# A minibinder against an actinomycete lipocalin-like protein

A tryptophan in a loop is the most distinctive residue of this site on the target, a lipocalin-like domain-containing protein from Actinomycetes. Two helices of a 65-residue, three-helix minibinder meet around it. All structures and outcomes here are computed, with each verdict resting on a predicted interface rather than an experiment.

Target: MKGVPSMTITGHAAARNGREAREEVRRKLLGAWQLVSYTARSTEGEVIHPLGTTPYGLIVYTAEGYMSAQLGRGDRSPMRSARLEDAAADELTQAAAGYLAYGGPFEVVDPVTVEHHVTTSLFPNWIGRSQVRKVRFEGALLKLSVAAPTRLWGAERTAELTWSRLA

Starting binder: GMTKNEIIDQAYEDYKRIFPKGDNKAAEDLSFFFQIQVAAAPDEDAEYYEGELETYVAVLEKLAQ

The two are predicted to dock like this:
């Protein structure tokens, strides 16, 4: 086996199959997706909607290796003022509290996991950090979920975003 | 210091204490927002969010006035 790195023949085939699986997931992510739902399910099955029942959003994955995501509550009210700098503080708080916007490089690190390396964000504290998301395709739907349950609204919950393909 | 999960639960308890009837949409939205931000943050950011609890409670109390 001259020229094969220190892996066995079986180990080489498994490494190639793992790379192929990651490449397939990466290829399936490419394009644009619209937000269908954002749910957080408790261990007892109770479901809450952190951005309400009619959220909206867009996530894009490019072949060049970048992602961009925006998502918000469907019930965000238009500002009464024509100029953003004239908006009341409570209007600005509600608009910001109901919205997420961020982007940067992405990497499929295994066949069920994508990392988003945030370089641009509405919330500046996310810049320079990475997000880990579990990836699942269900028919035409993309499901992105947190890696582990966390506390939210008085219970331990798993958050999941469901997306449908636009392009 | 508090863990992320302890901070999230404290924020929820403070919301329930200030709004026991749950009849203020802005307060509910703010409490969800705070909890989501803490949940999404890395564990090492817990100290920062523990410090933000005071501000969060002050805003809730102002909404209750």
């Amino acid at each position: 086996m001259k020229g094969v790195p220190s892996m066995t023949i079986t180990g080489h085939a498994a490494a190639r199959n793992g790379r192929e699986a990651r490449e397939e997931v990466r290829r399936k992510l490419l394009g644009a997706w619209q937000l269908v739902s954002y749910t957080a399910r408790s261990t007892e099955g109770e479901v809450i909607h952190p951005l309400g029942t009619t959220p909206y959003g867009l996530i894009v994955y490019t072949a060049e290796g970048y992602m961009s995501a925006q998502l918000g509550r469907g019930d965000r009210s238009p500002m009464r003022s024509a100029r953003l700098e004239d908006a009341a503080a409570d209007e600005l708080t509600q608009a910001a509290a109901g919205y997420l916007a961020y982007g940067g490089p992405f990497e499929v690190v295994d066949p069920v996991t994508v990392e988003h390396h945030v370089t641009t964000s509405l919330f500046p504290n996310w810049i320079g950090r990475s997000q880990v998301r579990k990836v699942r395709f269900e028919g035409a739907l993309l499901k992105l979920s947190v890696a582990a349950p966390t506390r939210l609204w008085g219970a331990e919950r798993t958050a999941e975003l469901t997306w449908s393909r636009l392009a | 210091g508090m863990t992320k999960n302890e901070i999230i639960d404290q924020a929820y308890e403070d919301y329930k204490r200030i709004f026991p009837k749950g009849d203020n949409k802005a307060a509910e939205d703010l409490s969800f927002f705070f909890q989501i931000q803490v949940a999404a943050a890395p564990d090492e950011d817990a100290e920062y969010y523990e410090g933000e609890l005071e501000t969060y409670v002050a805003v809730l109390e102002k909404l209750a006035q």

That tryptophan is Trp153, and the site also includes several target arginines and the aromatic rings of Phe123 and Trp126. Each design alters the binder and is compared with the reference, the best design so far.

## I8W and Q35V

Binder Ile8 rests against target Arg151, while binder Gln35 lies on Trp153 and hydrogen-bonds to its backbone. The design scores far below the reference. No reliable pose emerges, so either the added bulk or the loss of the long glutamine could be responsible.

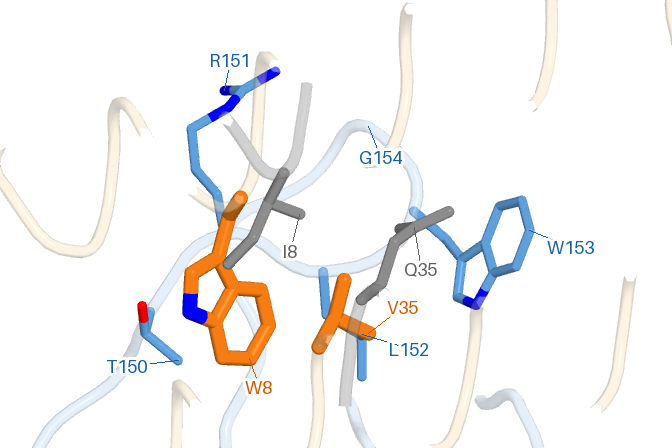
I8W and Q35V near target Arg151 and Trp153, with old side chains in gray, new ones in orange and target residues in blue. Throughout, dashed lines are the polar contacts of just the one model drawn; the description keeps to bonds found in a majority of the models.

## D9Q and S31H

Binder Asp9 forms a salt bridge with target Arg151, and binder Ser31 sits against Trp153. Together the changes are predicted to be very harmful. The binder cannot be placed with confidence; lost charge pairing and crowding at the tryptophan are both plausible causes.

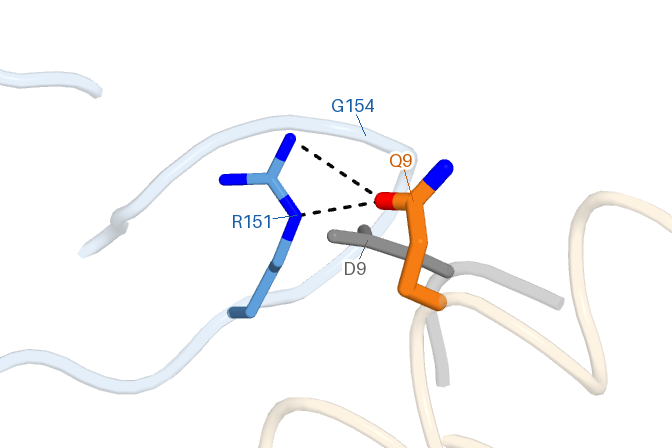
D9Q beside target Arg151 and Gly154.

## Q35M and Q37V

Two binder glutamines become nonpolar: Gln35 at target Trp153, and Gln37 at target Phe123 and Trp126. The pair is predicted to be harmless, and the reference stays. Met35 contacts target Leu152 and Trp153, and Val37 keeps both aromatic partners. Extra packing may offset the lost hydrogen bond.

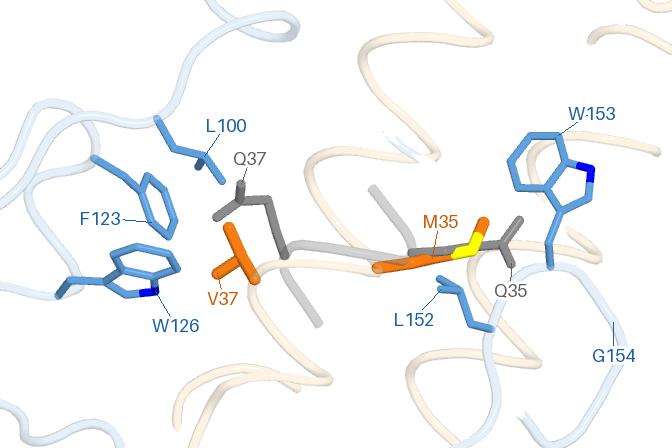
Q35M and Q37V with target Phe123, Trp126, Leu152 and Trp153.

## A39S

Binder Ala39, which touches target Thr150, gains a hydroxyl. This design scores far above the reference and replaces it. Ser39 touches the same threonine, so the contacts do not explain the gain.

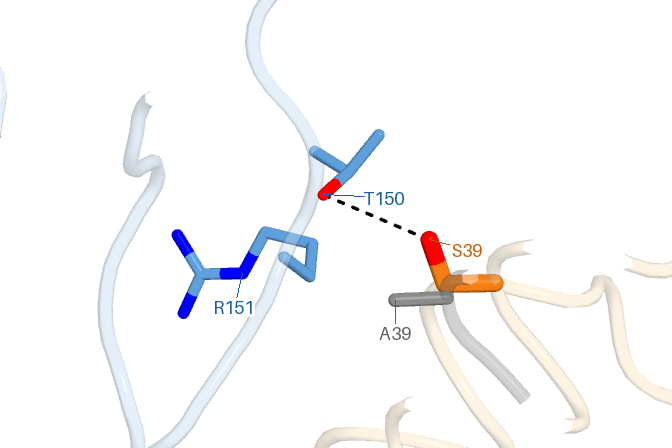
A39S beside target Thr150 and Arg151.

## F33M and A40E

Binder Phe33 lies against target Ala97 and Phe123, while binder Ala40 only grazes Trp126. The changes are predicted to be helpful, and both are carried forward. Met33 meets target Ala97 and Leu100. Glu40 leans on Trp126 and forms a salt bridge with target Arg133, although binder Gln37 loses a hydrogen bond to Trp126. The new charge pair, the flexible methionine or both may account for the gain.

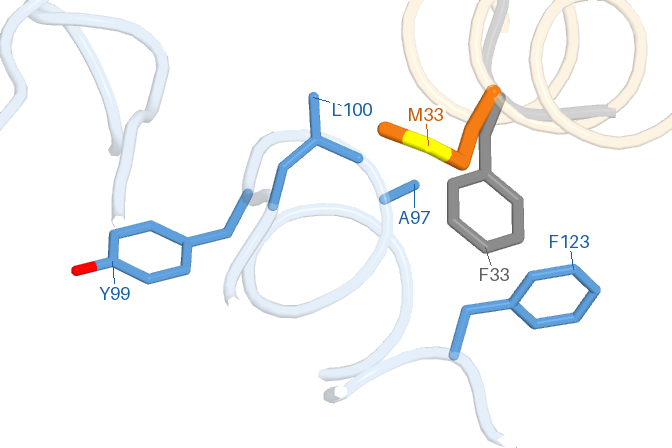
F33M among target Ala97, Leu100 and Phe123.

## F32R and S39D

Binder Phe32 covers target Ile48, Pro50, Leu152 and Trp153; binder Ser39 now just brushes Thr150. With both positions charged, the design scores far below the reference. It has no dependable pose, but burying arginine among nonpolar groups is probably costly, and the aspartate may add a penalty.

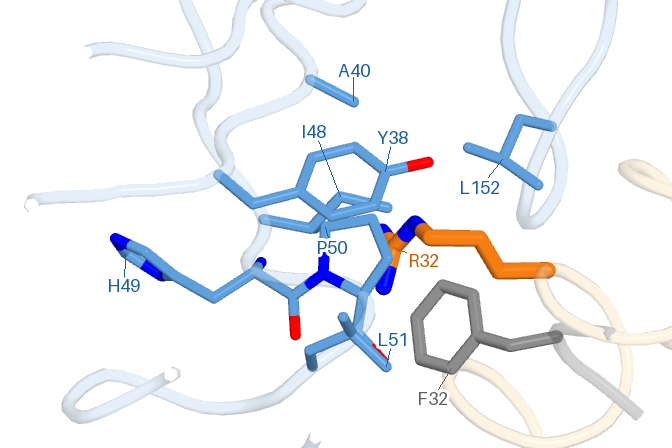
F32R laid onto the earlier design's pose, near target Ile48, Pro50 and Leu152.

## N5S and E40D

Binder Asn5 touches target Arg151, and binder Glu40 engages Trp126 and Arg133. Shortening both is predicted to be harmful. Ser5 still meets Arg151, and Asp40 keeps the salt bridge but leaves Trp126. Glutamate's extra methylene may let it serve both partners, though the serine and shifted contacts elsewhere could also matter.

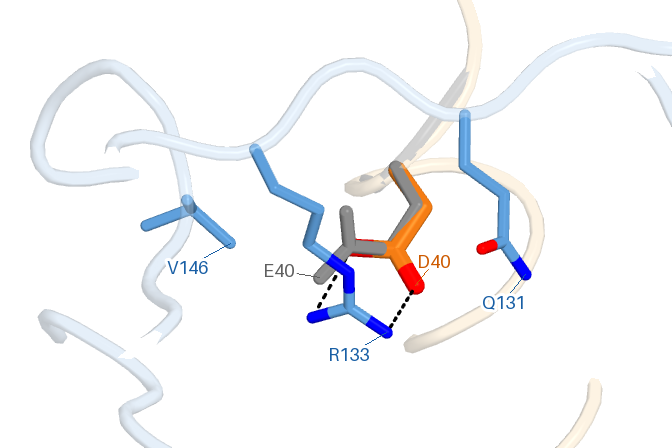
E40D near target Gln131, Arg133 and Val146, with the old binder laid onto the new pose.

## D9Y and L63S

Binder Asp9 pairs with target Arg151, and binder Leu63 rests on target Asp90. The design scores below the reference. Tyr9 contacts Arg151 and nearby Gly154 without a salt bridge, and Ser63 finds no steady partner. Losing either the charge pair or the leucine contact could explain the drop.

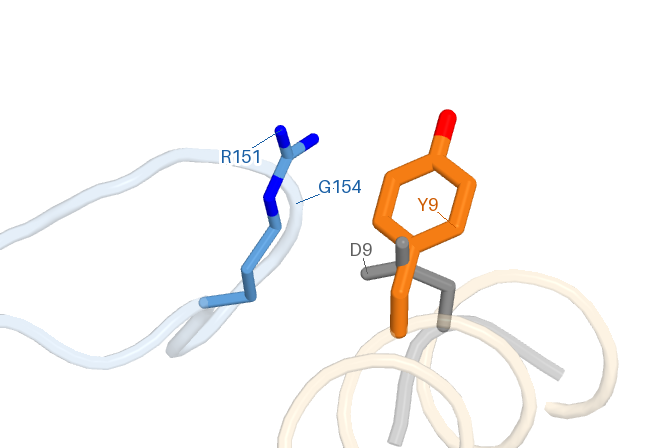
D9Y beside target Arg151 and Gly154.

## E28S and F32L

Binder Glu28 lies against target Trp153, and binder Phe32 spans Ile48, Pro50, Leu152 and Trp153. The result scores above the reference and takes its place. Ser28 hardly reaches the tryptophan, while Leu32 keeps every partner except Ile48. Elsewhere, binder Lys25 gains packing with target Asp75, and binder Tyr48 with Asn125. Smaller side chains may let the helix settle more comfortably, but neither change is tested alone.

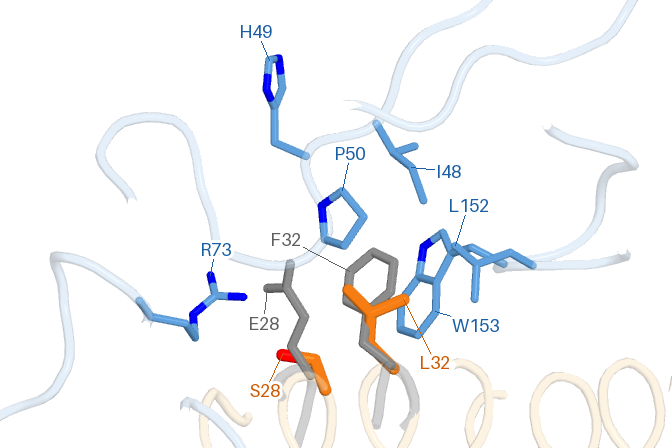
E28S and F32L with target Ile48, Pro50, Leu152 and Trp153.

## Y12H

Binder Tyr12 sits against target Trp153 and Gly154. Histidine here is predicted to be harmless, leaving the reference unchanged. It reaches the same residues, which suggests that a smaller ring is enough.

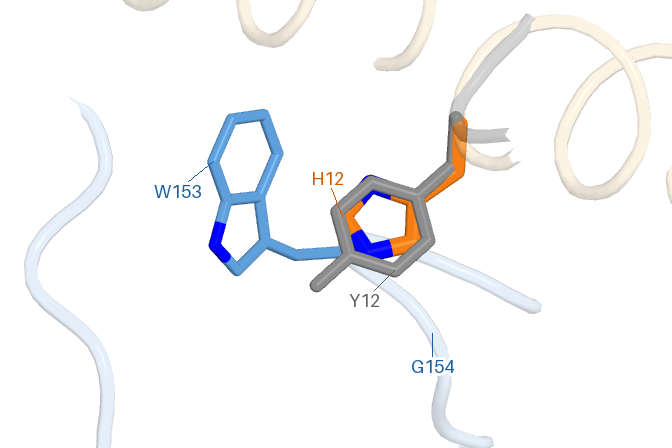
Y12H against target Trp153 and Gly154.

## D29A

Binder Asp29 makes a salt bridge with target Arg73. The alanine design scores about level with the reference and is not kept. Ala29 touches target Ala97 instead. The bridge may be worth little, as is common for charge pairs near water, or new contacts may compensate.

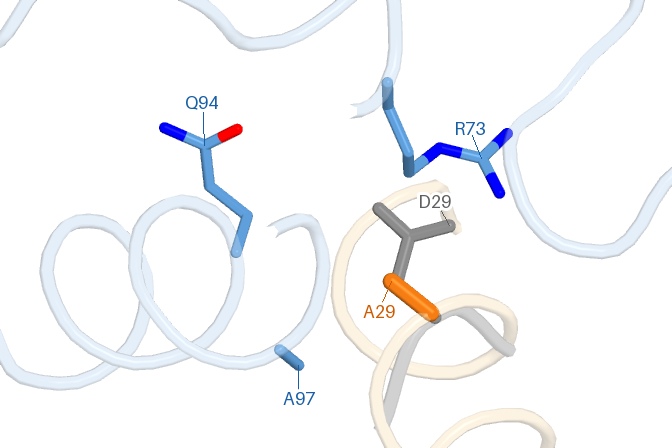
D29A near target Arg73, Gln94 and Ala97.

## S31F

The binder's small Ser31 lies directly against target Trp153. Phenylalanine in its place is predicted to be strongly harmful. The ring still meets Trp153, but binder Tyr15, Asp29 and Leu30 lose their packing with target Trp153, Arg73 and Thr93, respectively. Its bulk probably disturbs the surrounding fit.

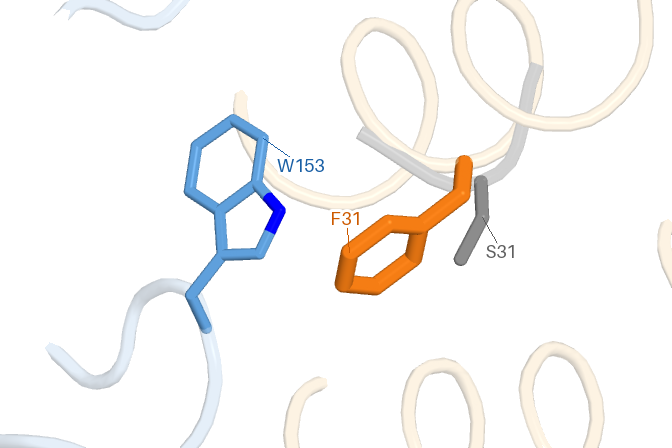
S31F beside target Trp153.

## S31V

The same binder serine at target Trp153 becomes valine. This design scores far below the reference. Val31 retains the tryptophan contact, but the pose shifts and binder Asn5 and Ile8 leave target Arg151. Even a modest, branched side chain appears hard to accommodate here.

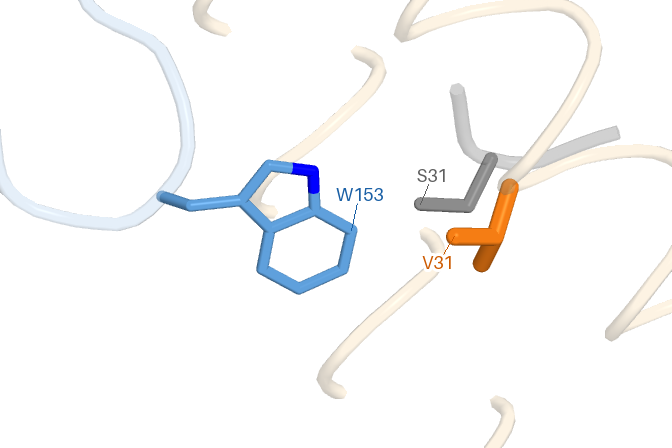
S31V beside target Trp153.

## M33F and Q35E

Binder Met33, on target Ala97 and Leu100, reverts to phenylalanine, while binder Gln35, hydrogen-bonded to the Trp153 backbone, becomes an acid. The combination is predicted to be very harmful, and it yields no trustworthy pose. Since earlier references accommodate Phe33, suspicion falls on glutamate, which brings a charge and lacks the amide's hydrogen-bond donor. The pairing leaves that unproven.

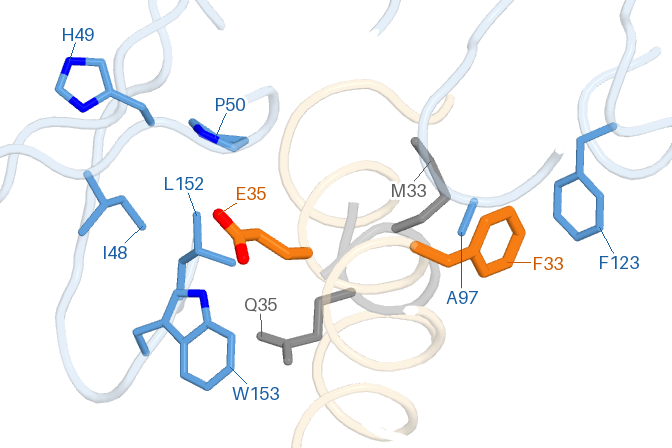
M33F and Q35E with target Ala97, Phe123, Leu152 and Trp153.

## A26T and S31Y

Binder Ala26 skims target Asp90, Thr93 and Gln94, and binder Ser31 adjoins Trp153. The design scores below the reference. Thr26 settles against Thr93 and Gln94, while Tyr31 contacts Leu152 and Trp153 and hydrogen-bonds to the latter's backbone. However, binder Asn5 loses its hydrogen bond to target Arg151, and binder Leu32 leaves Leu152. Bulk at position 31 again seems to cost contacts elsewhere, perhaps partly repaid here by the new ones.

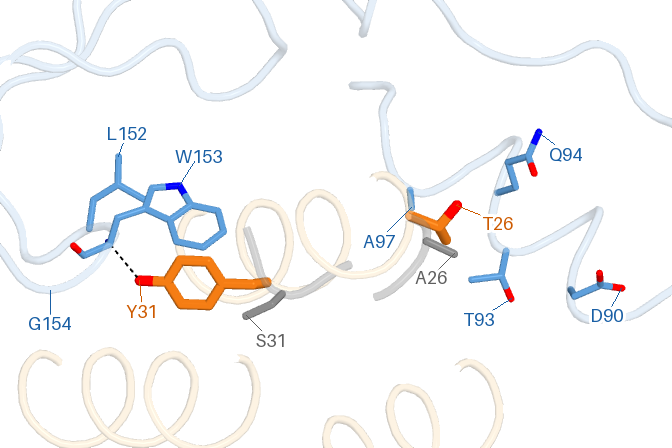
A26T and S31Y with target Thr93, Gln94, Leu152 and Trp153.

## D29A and Q37Y

Binder Asp29 pairs with target Arg73, and binder Gln37 lies across Phe123 and Trp126. Replacing both is predicted to be harmless, and the reference stands. Ala29 again meets target Ala97, and Tyr37 keeps both aromatic neighbours. Position 37 appears to accept quite different shapes.

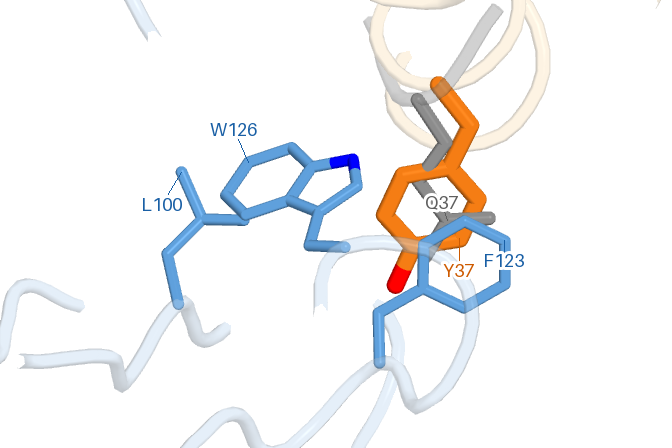
Q37Y near target Leu100, Phe123 and Trp126.

## I36Y and Q37W

Binder Ile36 makes only glancing contact with target Tyr38, Pro50, Trp126 and Leu152, while binder Gln37 rests on Phe123 and Trp126. With both enlarged, the design scores far below the reference. Tyr36 reaches target Leu100 and Trp126 and hydrogen-bonds to Arg133, and Trp37 keeps the glutamine's partners. Yet binder Tyr48 and Tyr49 lose packing with target Asn125 and Phe123, suggesting that the large rings together hold the third helix away.

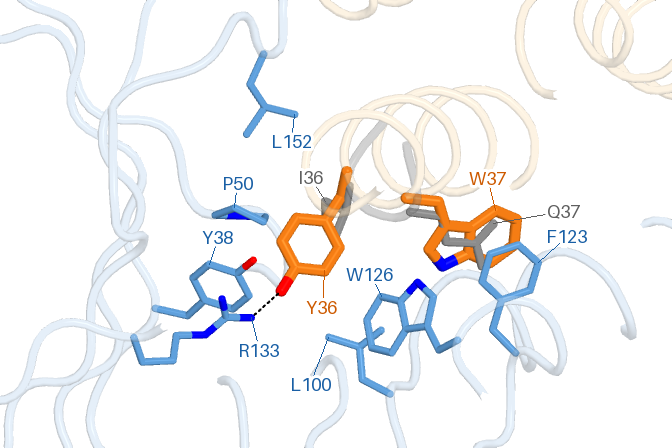
I36Y and Q37W among target Leu100, Phe123, Trp126 and Arg133.

## What the target wants from a binder

The best design carries E28S, F32L, F33M, A39S and A40E. It scores far above the start, and its interface is confidently predicted.

Final binder: GMTKNEIIDQAYEDYKRIFPKGDNKAASDLSLMFQIQVSEAPDEDAEYYEGELETYVAVLEKLAQ

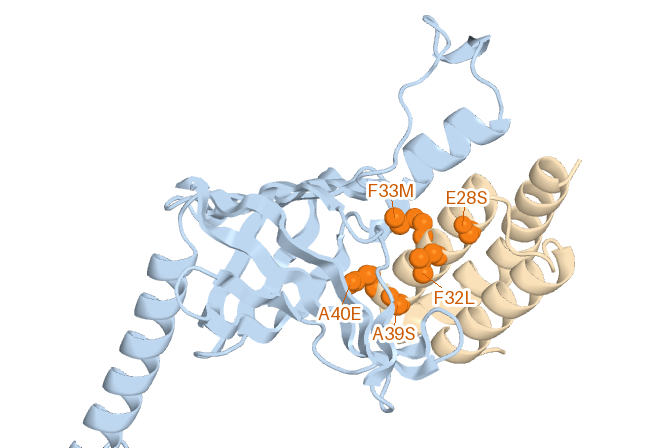
The final complex, with the target in pale blue, the binder in pale orange and side chains that differ from the start as orange spheres.

The predictions favor a binder that surrounds target Trp153 without crowding it. Binder positions 12 and 15 supply rings, position 31 a small serine and position 32 a nonpolar side chain, best seen as leucine alongside Ser28. At position 35, glutamine hydrogen-bonds to the target backbone, though methionine appears acceptable.

Around this center, the predictions favor serine at binder position 39, the only change helpful in isolation. They also support aspartate at 9 facing target Arg151, methionine at 33 on Ala97 and Leu100, and glutamate at 40 reaching Trp126 and Arg133, although that evidence comes from paired changes. Binder position 29 can do without its charge, and position 37 can meet Phe123 and Trp126 with glutamine, valine or tyrosine.

The clearest thing to avoid is a larger side chain at binder position 31. Paired changes also warn against arginine at 32, aspartate at 39, valine or glutamate at 35, tryptophan at 8, and large rings at both 36 and 37. In these models, added bulk often wins a local contact while giving up others across the interface.